User: The target is the radial spoke head 14 homolog from Ovalentaria, and the site is a surface formed by its helices. The binder is a 90-residue minibinder.

Target sequence: GKHAQNNHRAPSVMDPNRAPVAFGRRAVPQLFEQLQVQDPAHKVRALTSLCDLVHEPERLYQTVTGGERLQVLLQDDDAAVRSKTCELLHLVMNHSIGRK

Starting binder: DDEDVKKEVKFLIKIIKIMIKKLEKMQAENGSSKYEEEILKKQRRLLKKLVKIKNAMDKGDEVDEKYLDEVLEQAVETVKKGLDIFLFNQ

Predicted complex (target, then binder):
Amino acid sequence: GKHAQNNHRAPSVMDPNRAPVAFGRRAVPQLFEQLQVQDPAHKVRALTSLCDLVHEPERLYQTVTGGERLQVLLQDDDAAVRSKTCELLHLVMNHSIGRK
Amino acid sequence: DDEDVKKEVKFLIKIIKIMIKKLEKMQAENGSSKYEEEILKKQRRLLKKLVKIKNAMDKGDEVDEKYLDEVLEQAVETVKKGLDIFLFNQ
């Protein structure tokens, strides 16, 4: 008999703590668009997805390019937004992109 | 939320420690400017305040809300200055 086996596990469809991540070069810019909404929960989910992405050099560079928006978010009215923004900035600084 | 504010304090401590190390390395390699020395002094002072606040929060002690807000505001301002120096380059 034939062993036709689909062994690929389906990826998780949705993590409620994260924003959906687009493929390729659209991932970071699309997340930054989500940071422009007023809803703190949407901002936190987008920031959480950015934290996942910034270990990759291209994603890190794109995130730095949006840095003015991140500076604004450090003063957001919502403490969860402020704390997640600080977490993201810590990751960005730790990866040393700013040595340029 | 109190837990979110505690996380904010924790990550500000981590960021400021990195910024202090980067300024100290720059000074060792290139010499210092008066502006950079002023930033470094403020970052060291704010780091001590943030650590005391974090320790009080860890013990469950009360932290004066007005004092906390003032320290957080100053910490964010010094983080913005560090970002301008190290991440965005003028």

How do they meet?

Advisor: Binder helix 1 runs along the target from A79 to M93, while helix 3 covers target V64, G67, Q71, L74, Q75, L89 and I97. All structures here are computed, and so is every verdict on whether a mutation helps, harms or preserves binding; nothing is measured. Each round starts from the best design so far, the incumbent.

User: What does L83M/F86R do to the starting binder?

Advisor: In helix 3, L83 rests against target L89, and F86 grazes target M93. The pair is predicted to be tolerated, and the incumbent stays. The binder adopts a different pose, with its M83 reaching target L74, C86 and L89 and its R86 finding no lasting partner. Methionine plausibly preserves the hydrophobic role of leucine.

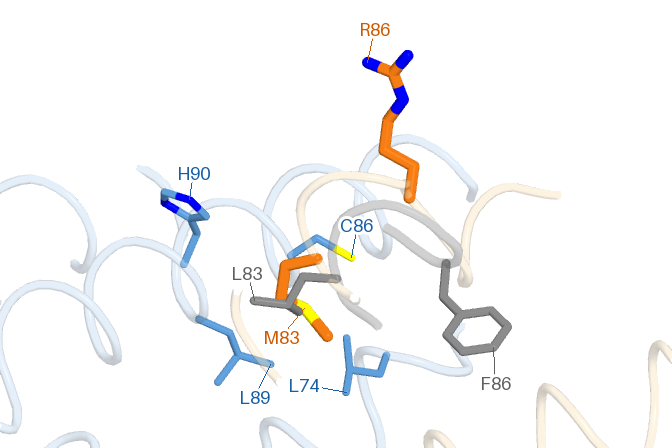
L83M/F86R near target L74, C86, L89 and H90, with the old binder overlaid on the new pose; old side chains are gray, new ones orange and target residues blue. Each close-up shows one of several predicted models, with close polar atoms joined by dashes; only those that persist from model to model count as bonds in the text.

User: And I18L?

Advisor: Binder I18, in helix 1, lies against target M93. Predicted binding is unchanged, so the mutation is not kept. Leucine touches target M93 and N94, while binder F11 loses target H90 and binder I15 loses target L89. The gains and losses may offset each other.

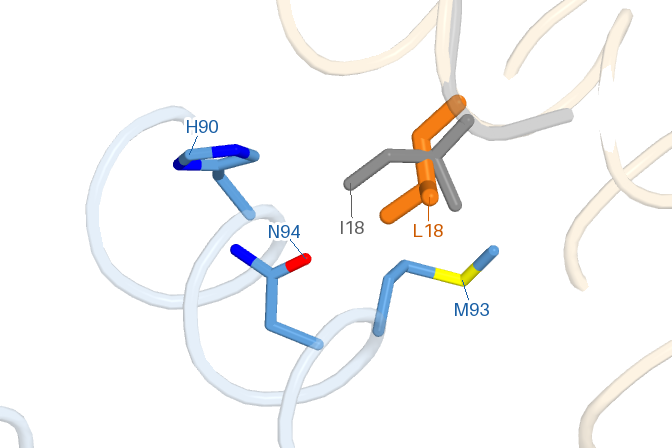
I18L beside target H90, M93 and N94.

User: What about I15F/N89L?

Advisor: Binder I15 nestles among target C86, L89 and H90, whereas N89, in helix 3, has no stable contact. This variant ranks far worse and yields no reliable pose. An aromatic ring may be too bulky for the space isoleucine fills, although the two mutations are not tested separately.

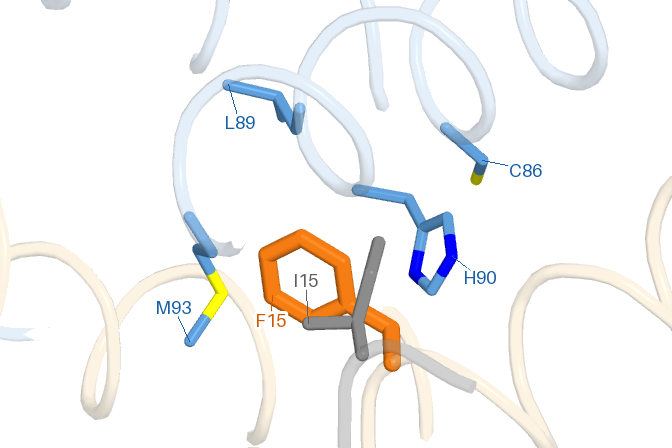
I15F with target C86, L89, H90 and M93.

User: How does E8N/F86Y fare?

Advisor: Binder E8 lies against target R82 and S83 and forms a salt bridge with that arginine; binder F86 only brushes target M93. The pair is predicted to weaken binding, and its placement is uncertain. Neutral asparagine cannot keep the salt bridge, a likely cost, but the tyrosine could also contribute.

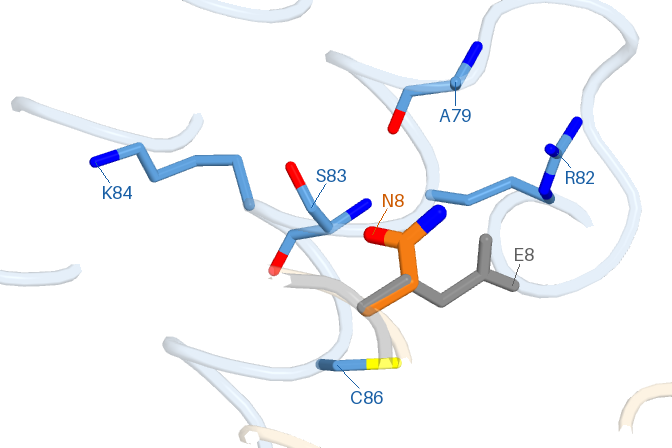
E8N overlaid on the earlier pose, near target A79, R82 and S83.

User: What happens with L12R/M19A?

Advisor: Both sit in helix 1, where L12 contacts target C86 and M19 contacts target M93. Predicted binding is reduced, with no dependable pose to inspect. Arginine brings charge to a hydrophobic contact and alanine removes most of a side chain, so either could be responsible.

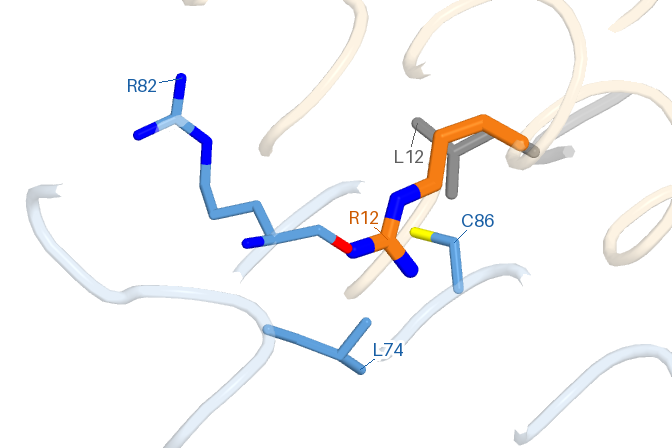
L12R overlaid on the earlier pose, with target L74, R82 and C86.

User: And L12I alone?

Advisor: This replaces the same leucine against target C86 with its isomer. It is predicted to be damaging, and again the pose is unresolved. Isoleucine branches closer to the backbone, which suggests that shape matters here as well as hydrophobicity.

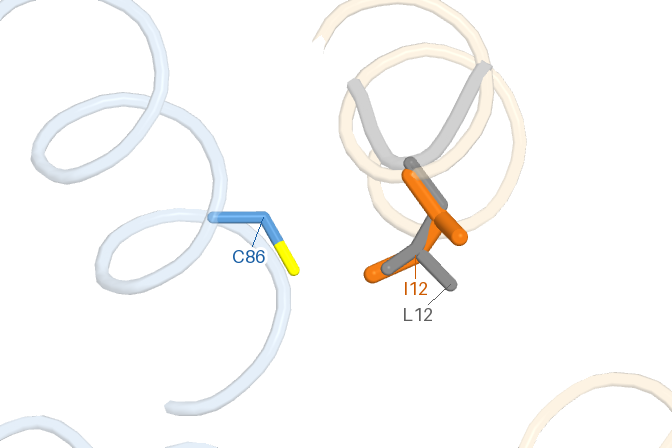
L12I overlaid on the earlier pose, beside target C86.

User: What does K25E do?

Advisor: Binder K25, farther along helix 1, makes no persistent target contact. The charge reversal ranks about the same and is not carried forward. Glutamate also finds no partner, probably explaining the indifference, though binder K80 gains a backbone hydrogen bond to target Q71.

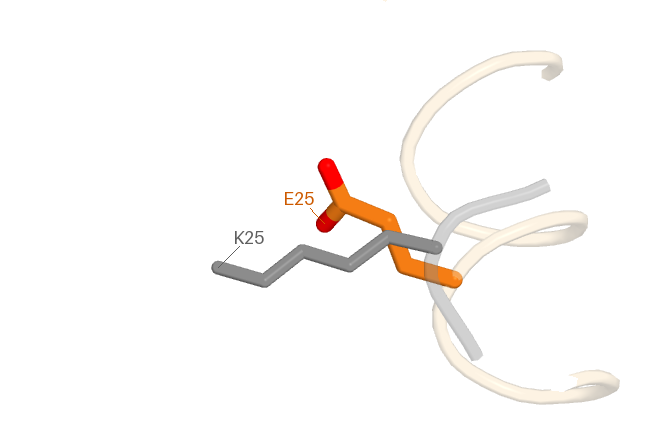
K25E, with no target residue near enough to draw.

User: How about V5A?

Advisor: Binder V5, early in helix 1, only skims target A79 and R82. The mutation is predicted to diminish binding, and no trustworthy pose emerges. Such light contacts do not explain the loss; valine might help support the binder's own fold.

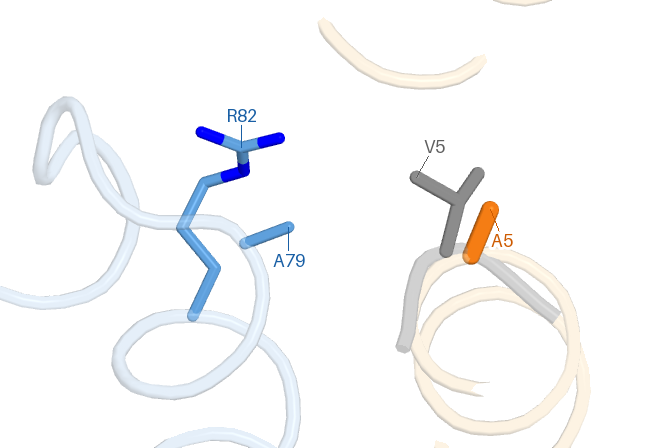
V5A near target A79 and R82.

User: What comes of F11H/V51I?

Advisor: Binder F11 lies across target C86, E87 and H90, while V51, in helix 2, has no regular target contact. The pair is predicted to boost binding greatly and becomes the incumbent. Binder H11 retains target C86 and E87, I51 stays off the interface, and binder L83 gains target M93. A smaller, polar ring may suit the neighbourhood of acidic E87, but isoleucine could help within the binder, so neither mutation earns sole credit.

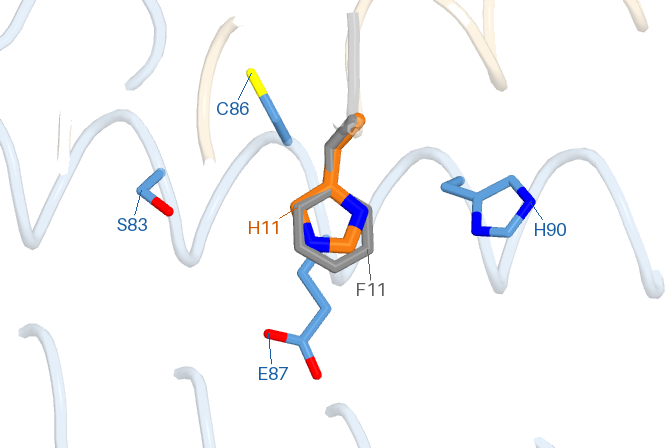
F11H among target S83, C86, E87 and H90.

User: On that incumbent, what does K7Q/L83F do?

Advisor: Binder K7 brushes target S83, and binder L83 now contacts target L89 and M93. Predicted binding is unchanged, and the incumbent holds. Glutamine keeps the light touch, while phenylalanine meets target G67, Q71 and L89. Binder F88 loses target Q71, so the new ring may simply take over part of a neighbour's job.

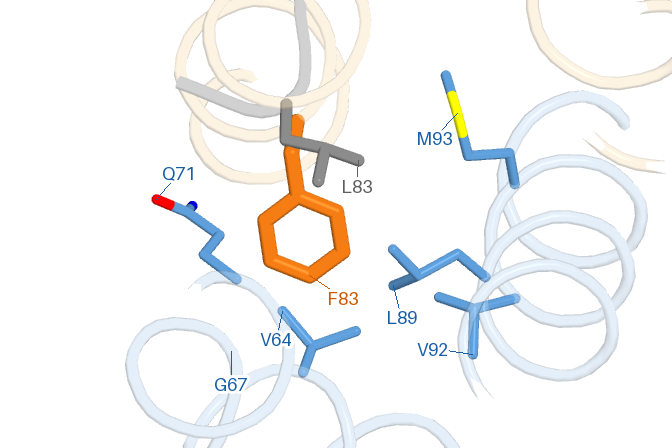
L83F with nearby target residues, including G67, Q71, L89 and M93.

User: And I18M/M19Q?

Advisor: In the incumbent, I18 touches target M93 and N94, and M19 touches target M93. The pair is predicted to be tolerated but is not adopted. Both replacements keep those partners, although binder I15 loses target L89. This stretch of helix 1 seems to accept several fairly long side chains.

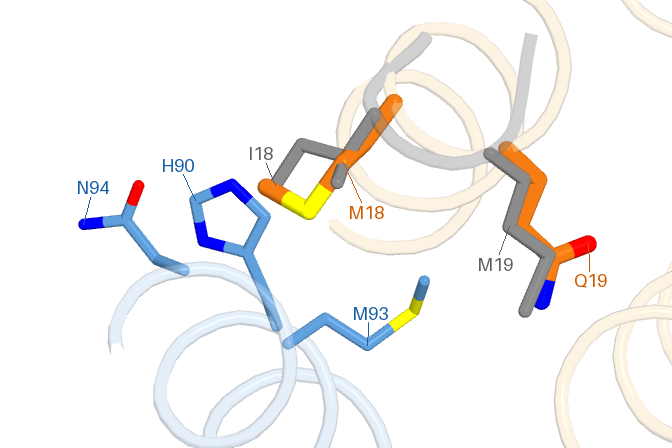
I18M/M19Q beside target H90, M93 and N94.

User: What happens with K80R?

Advisor: Binder K80, in helix 3, lies along target Q71 and hydrogen-bonds to target Q75. Predicted binding is sharply reduced. Arginine touches Q75 but loses the hydrogen bond and the Q71 contact; binder V76 also loses Q75, and binder L83 loses target M93. Since the charge is preserved, the broader arginine tip probably fits poorly by these glutamines.

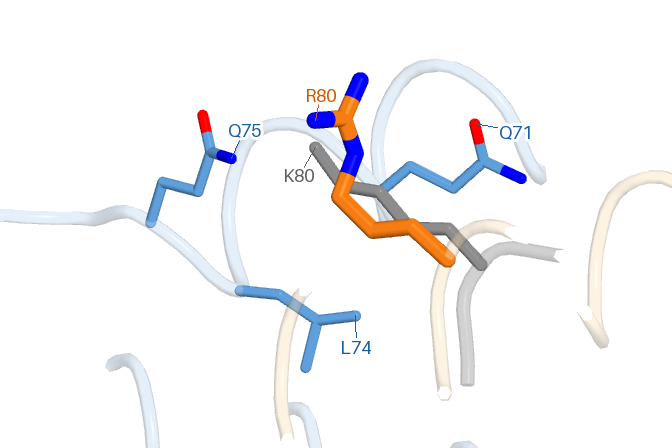
K80R with target Q71, L74 and Q75.

User: How does F86V compare?

Advisor: Binder F86 has only a glancing contact with target M93. The variant ranks level with the incumbent, which stays. Valine grazes target M93 and K100, and binder I15 loses target L89. The aromatic ring appears dispensable at this edge position.

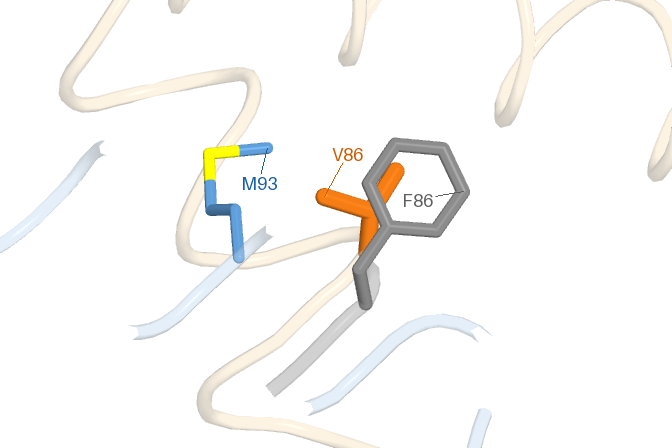
F86V near target M93.

User: What about L87A/Q90R?

Advisor: Binder L87 leans on target M93, while Q90, at the binder's tail, has no settled partner. Predicted binding is unchanged, and neither mutation is kept. Alanine lightly touches target V64, V92 and M93, and arginine makes no lasting contact. The leucine's packing therefore seems to contribute little, unless the arginine somehow compensates.

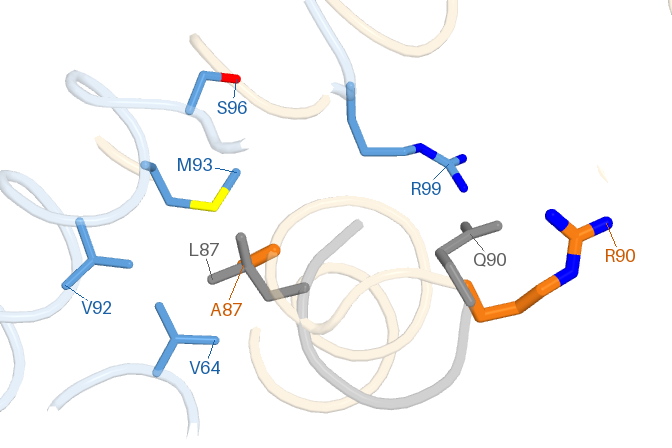
L87A/Q90R with target V64, V92, M93, S96 and R99.

User: What does a round with E8D/E77R show?

Advisor: Binder E8 contacts target S83 and forms the salt bridge to target R82, while binder E77 hydrogen-bonds to target Q75. The variant ranks worse. Aspartate keeps the bridge but loses S83, and the new arginine merely brushes target Q71.

The pose also shifts. Binder H11 gains a hydrogen bond to target S83, and binder I18 and K80 reach target H90 and G67, respectively. Meanwhile, binder D4, H11 and L12 lose target A80, E87 and C86, respectively. The shorter acid may pull helix 1 out of position, though losing the bond to Q75 could matter too.

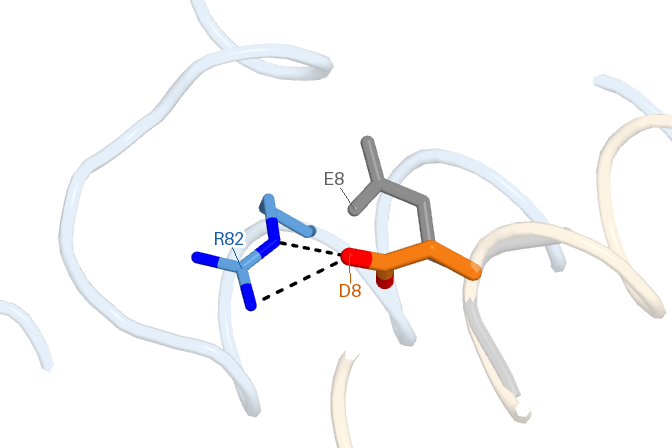
E8D beside target R82, with the old binder overlaid on the new pose.

User: And K22Y?

Advisor: Binder K22, in helix 1, rests on target M93. The mutation is predicted to be tolerated, leaving the incumbent in place. Tyrosine makes no consistent target contact, which suggests that the lysine's contribution is minor.

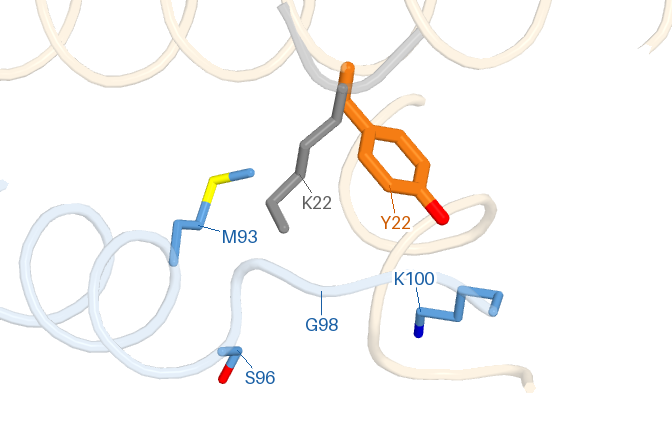
K22Y near target M93, S96, G98 and K100.

User: How does V76L/F86D fare?

Advisor: Binder V76, in helix 3, sits against target L74 and Q75, and F86 skims target M93. The pair is predicted to be severely damaging. Leucine retains only L74, and aspartate has no stable partner. Binder I15 trades target L89 for M93, which binder M19 loses. Leucine may crowd the interface, or a negative charge may be unwelcome at position 86; this round cannot distinguish them.

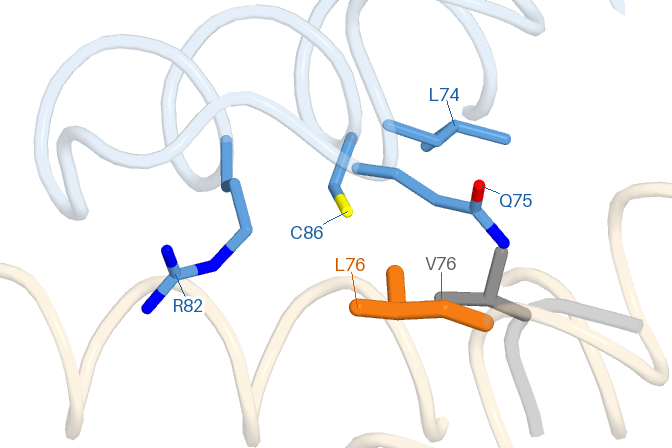
V76L with target L74, Q75, R82 and C86.

User: What does K14G do?

Advisor: Binder K14, in helix 1, lies against target H90. The mutation is predicted to be advantageous and joins the incumbent. Glycine hardly touches H90, but binder H11 now hydrogen-bonds to it, and binder K80 gains a backbone hydrogen bond to target Q71. Glycine usually destabilizes helices, yet removing the lysine may give the two histidines room to pair.

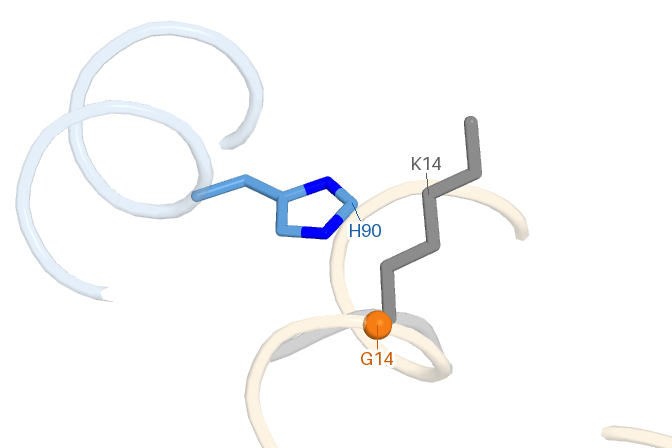
K14G beside target H90.

User: And V76A?

Advisor: This shortens the valine that meets target L74 and Q75. It ranks about the same and is not retained. Alanine keeps Q75, binder E77 gains a hydrogen bond to that glutamine, and binder V79 picks up target L74, while binder L83 loses target M93. Neighbours appear to compensate for the smaller side chain.

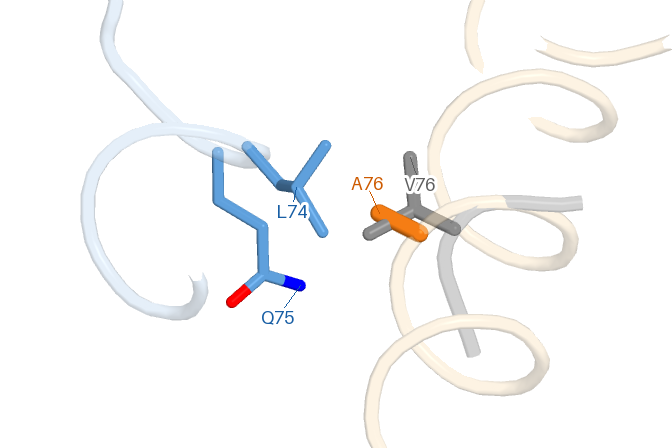
V76A with target L74 and Q75.

User: Which design is best overall?

Advisor: The binder carrying F11H/K14G/V51I ranks far better than the start, and its interface is predicted with confidence.

Final binder: DDEDVKKEVKHLIGIIKIMIKKLEKMQAENGSSKYEEEILKKQRRLLKKLIKIKNAMDKGDEVDEKYLDEVLEQAVETVKKGLDIFLFNQ

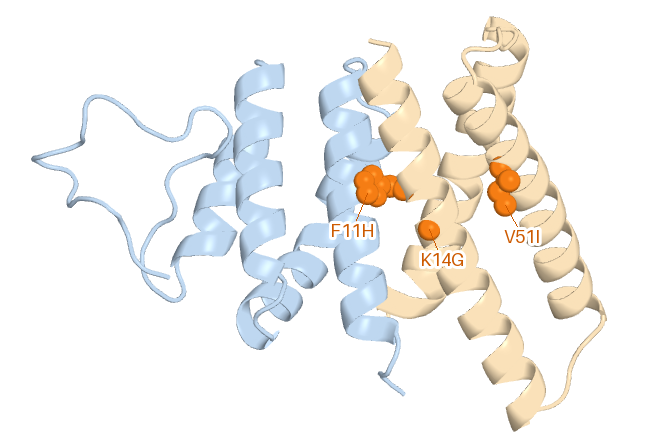
The final complex, with the target pale blue, the binder pale orange and side chains that differ from the start as orange spheres.

User: What does this target want from a binder?

Advisor: The predictions favor two helices with a closely fitted hydrophobic centre and specific polar contacts around it. On helix 1, they favor glutamate at 8 for target R82, leucine at 12 for target C86, and isoleucine at 15 for target C86, L89 and H90, with binder D4 covering target A79 and A80. Histidine at 11 with glycine at 14 allows a modelled hydrogen bond to target H90. The evidence for positions 8, 11 and 15 comes from paired mutations, so it is less certain.

On helix 3, they favor lysine at 80 for target Q71 and Q75, a small side chain at 76, and a hydrophobic one at 83 for target L89. Binder D84 and F88 also meet target Q71, though neither is varied. Binder positions 18, 22 and 25 accept the substitutions tried, and 86 does not need its ring.

The predictions argue against L12I, K80R and V5A, however mild they look. More tentatively, they disfavor a bulky ring at 15, a shorter or neutral residue at 8, and leucine at 76 combined with aspartate at 86.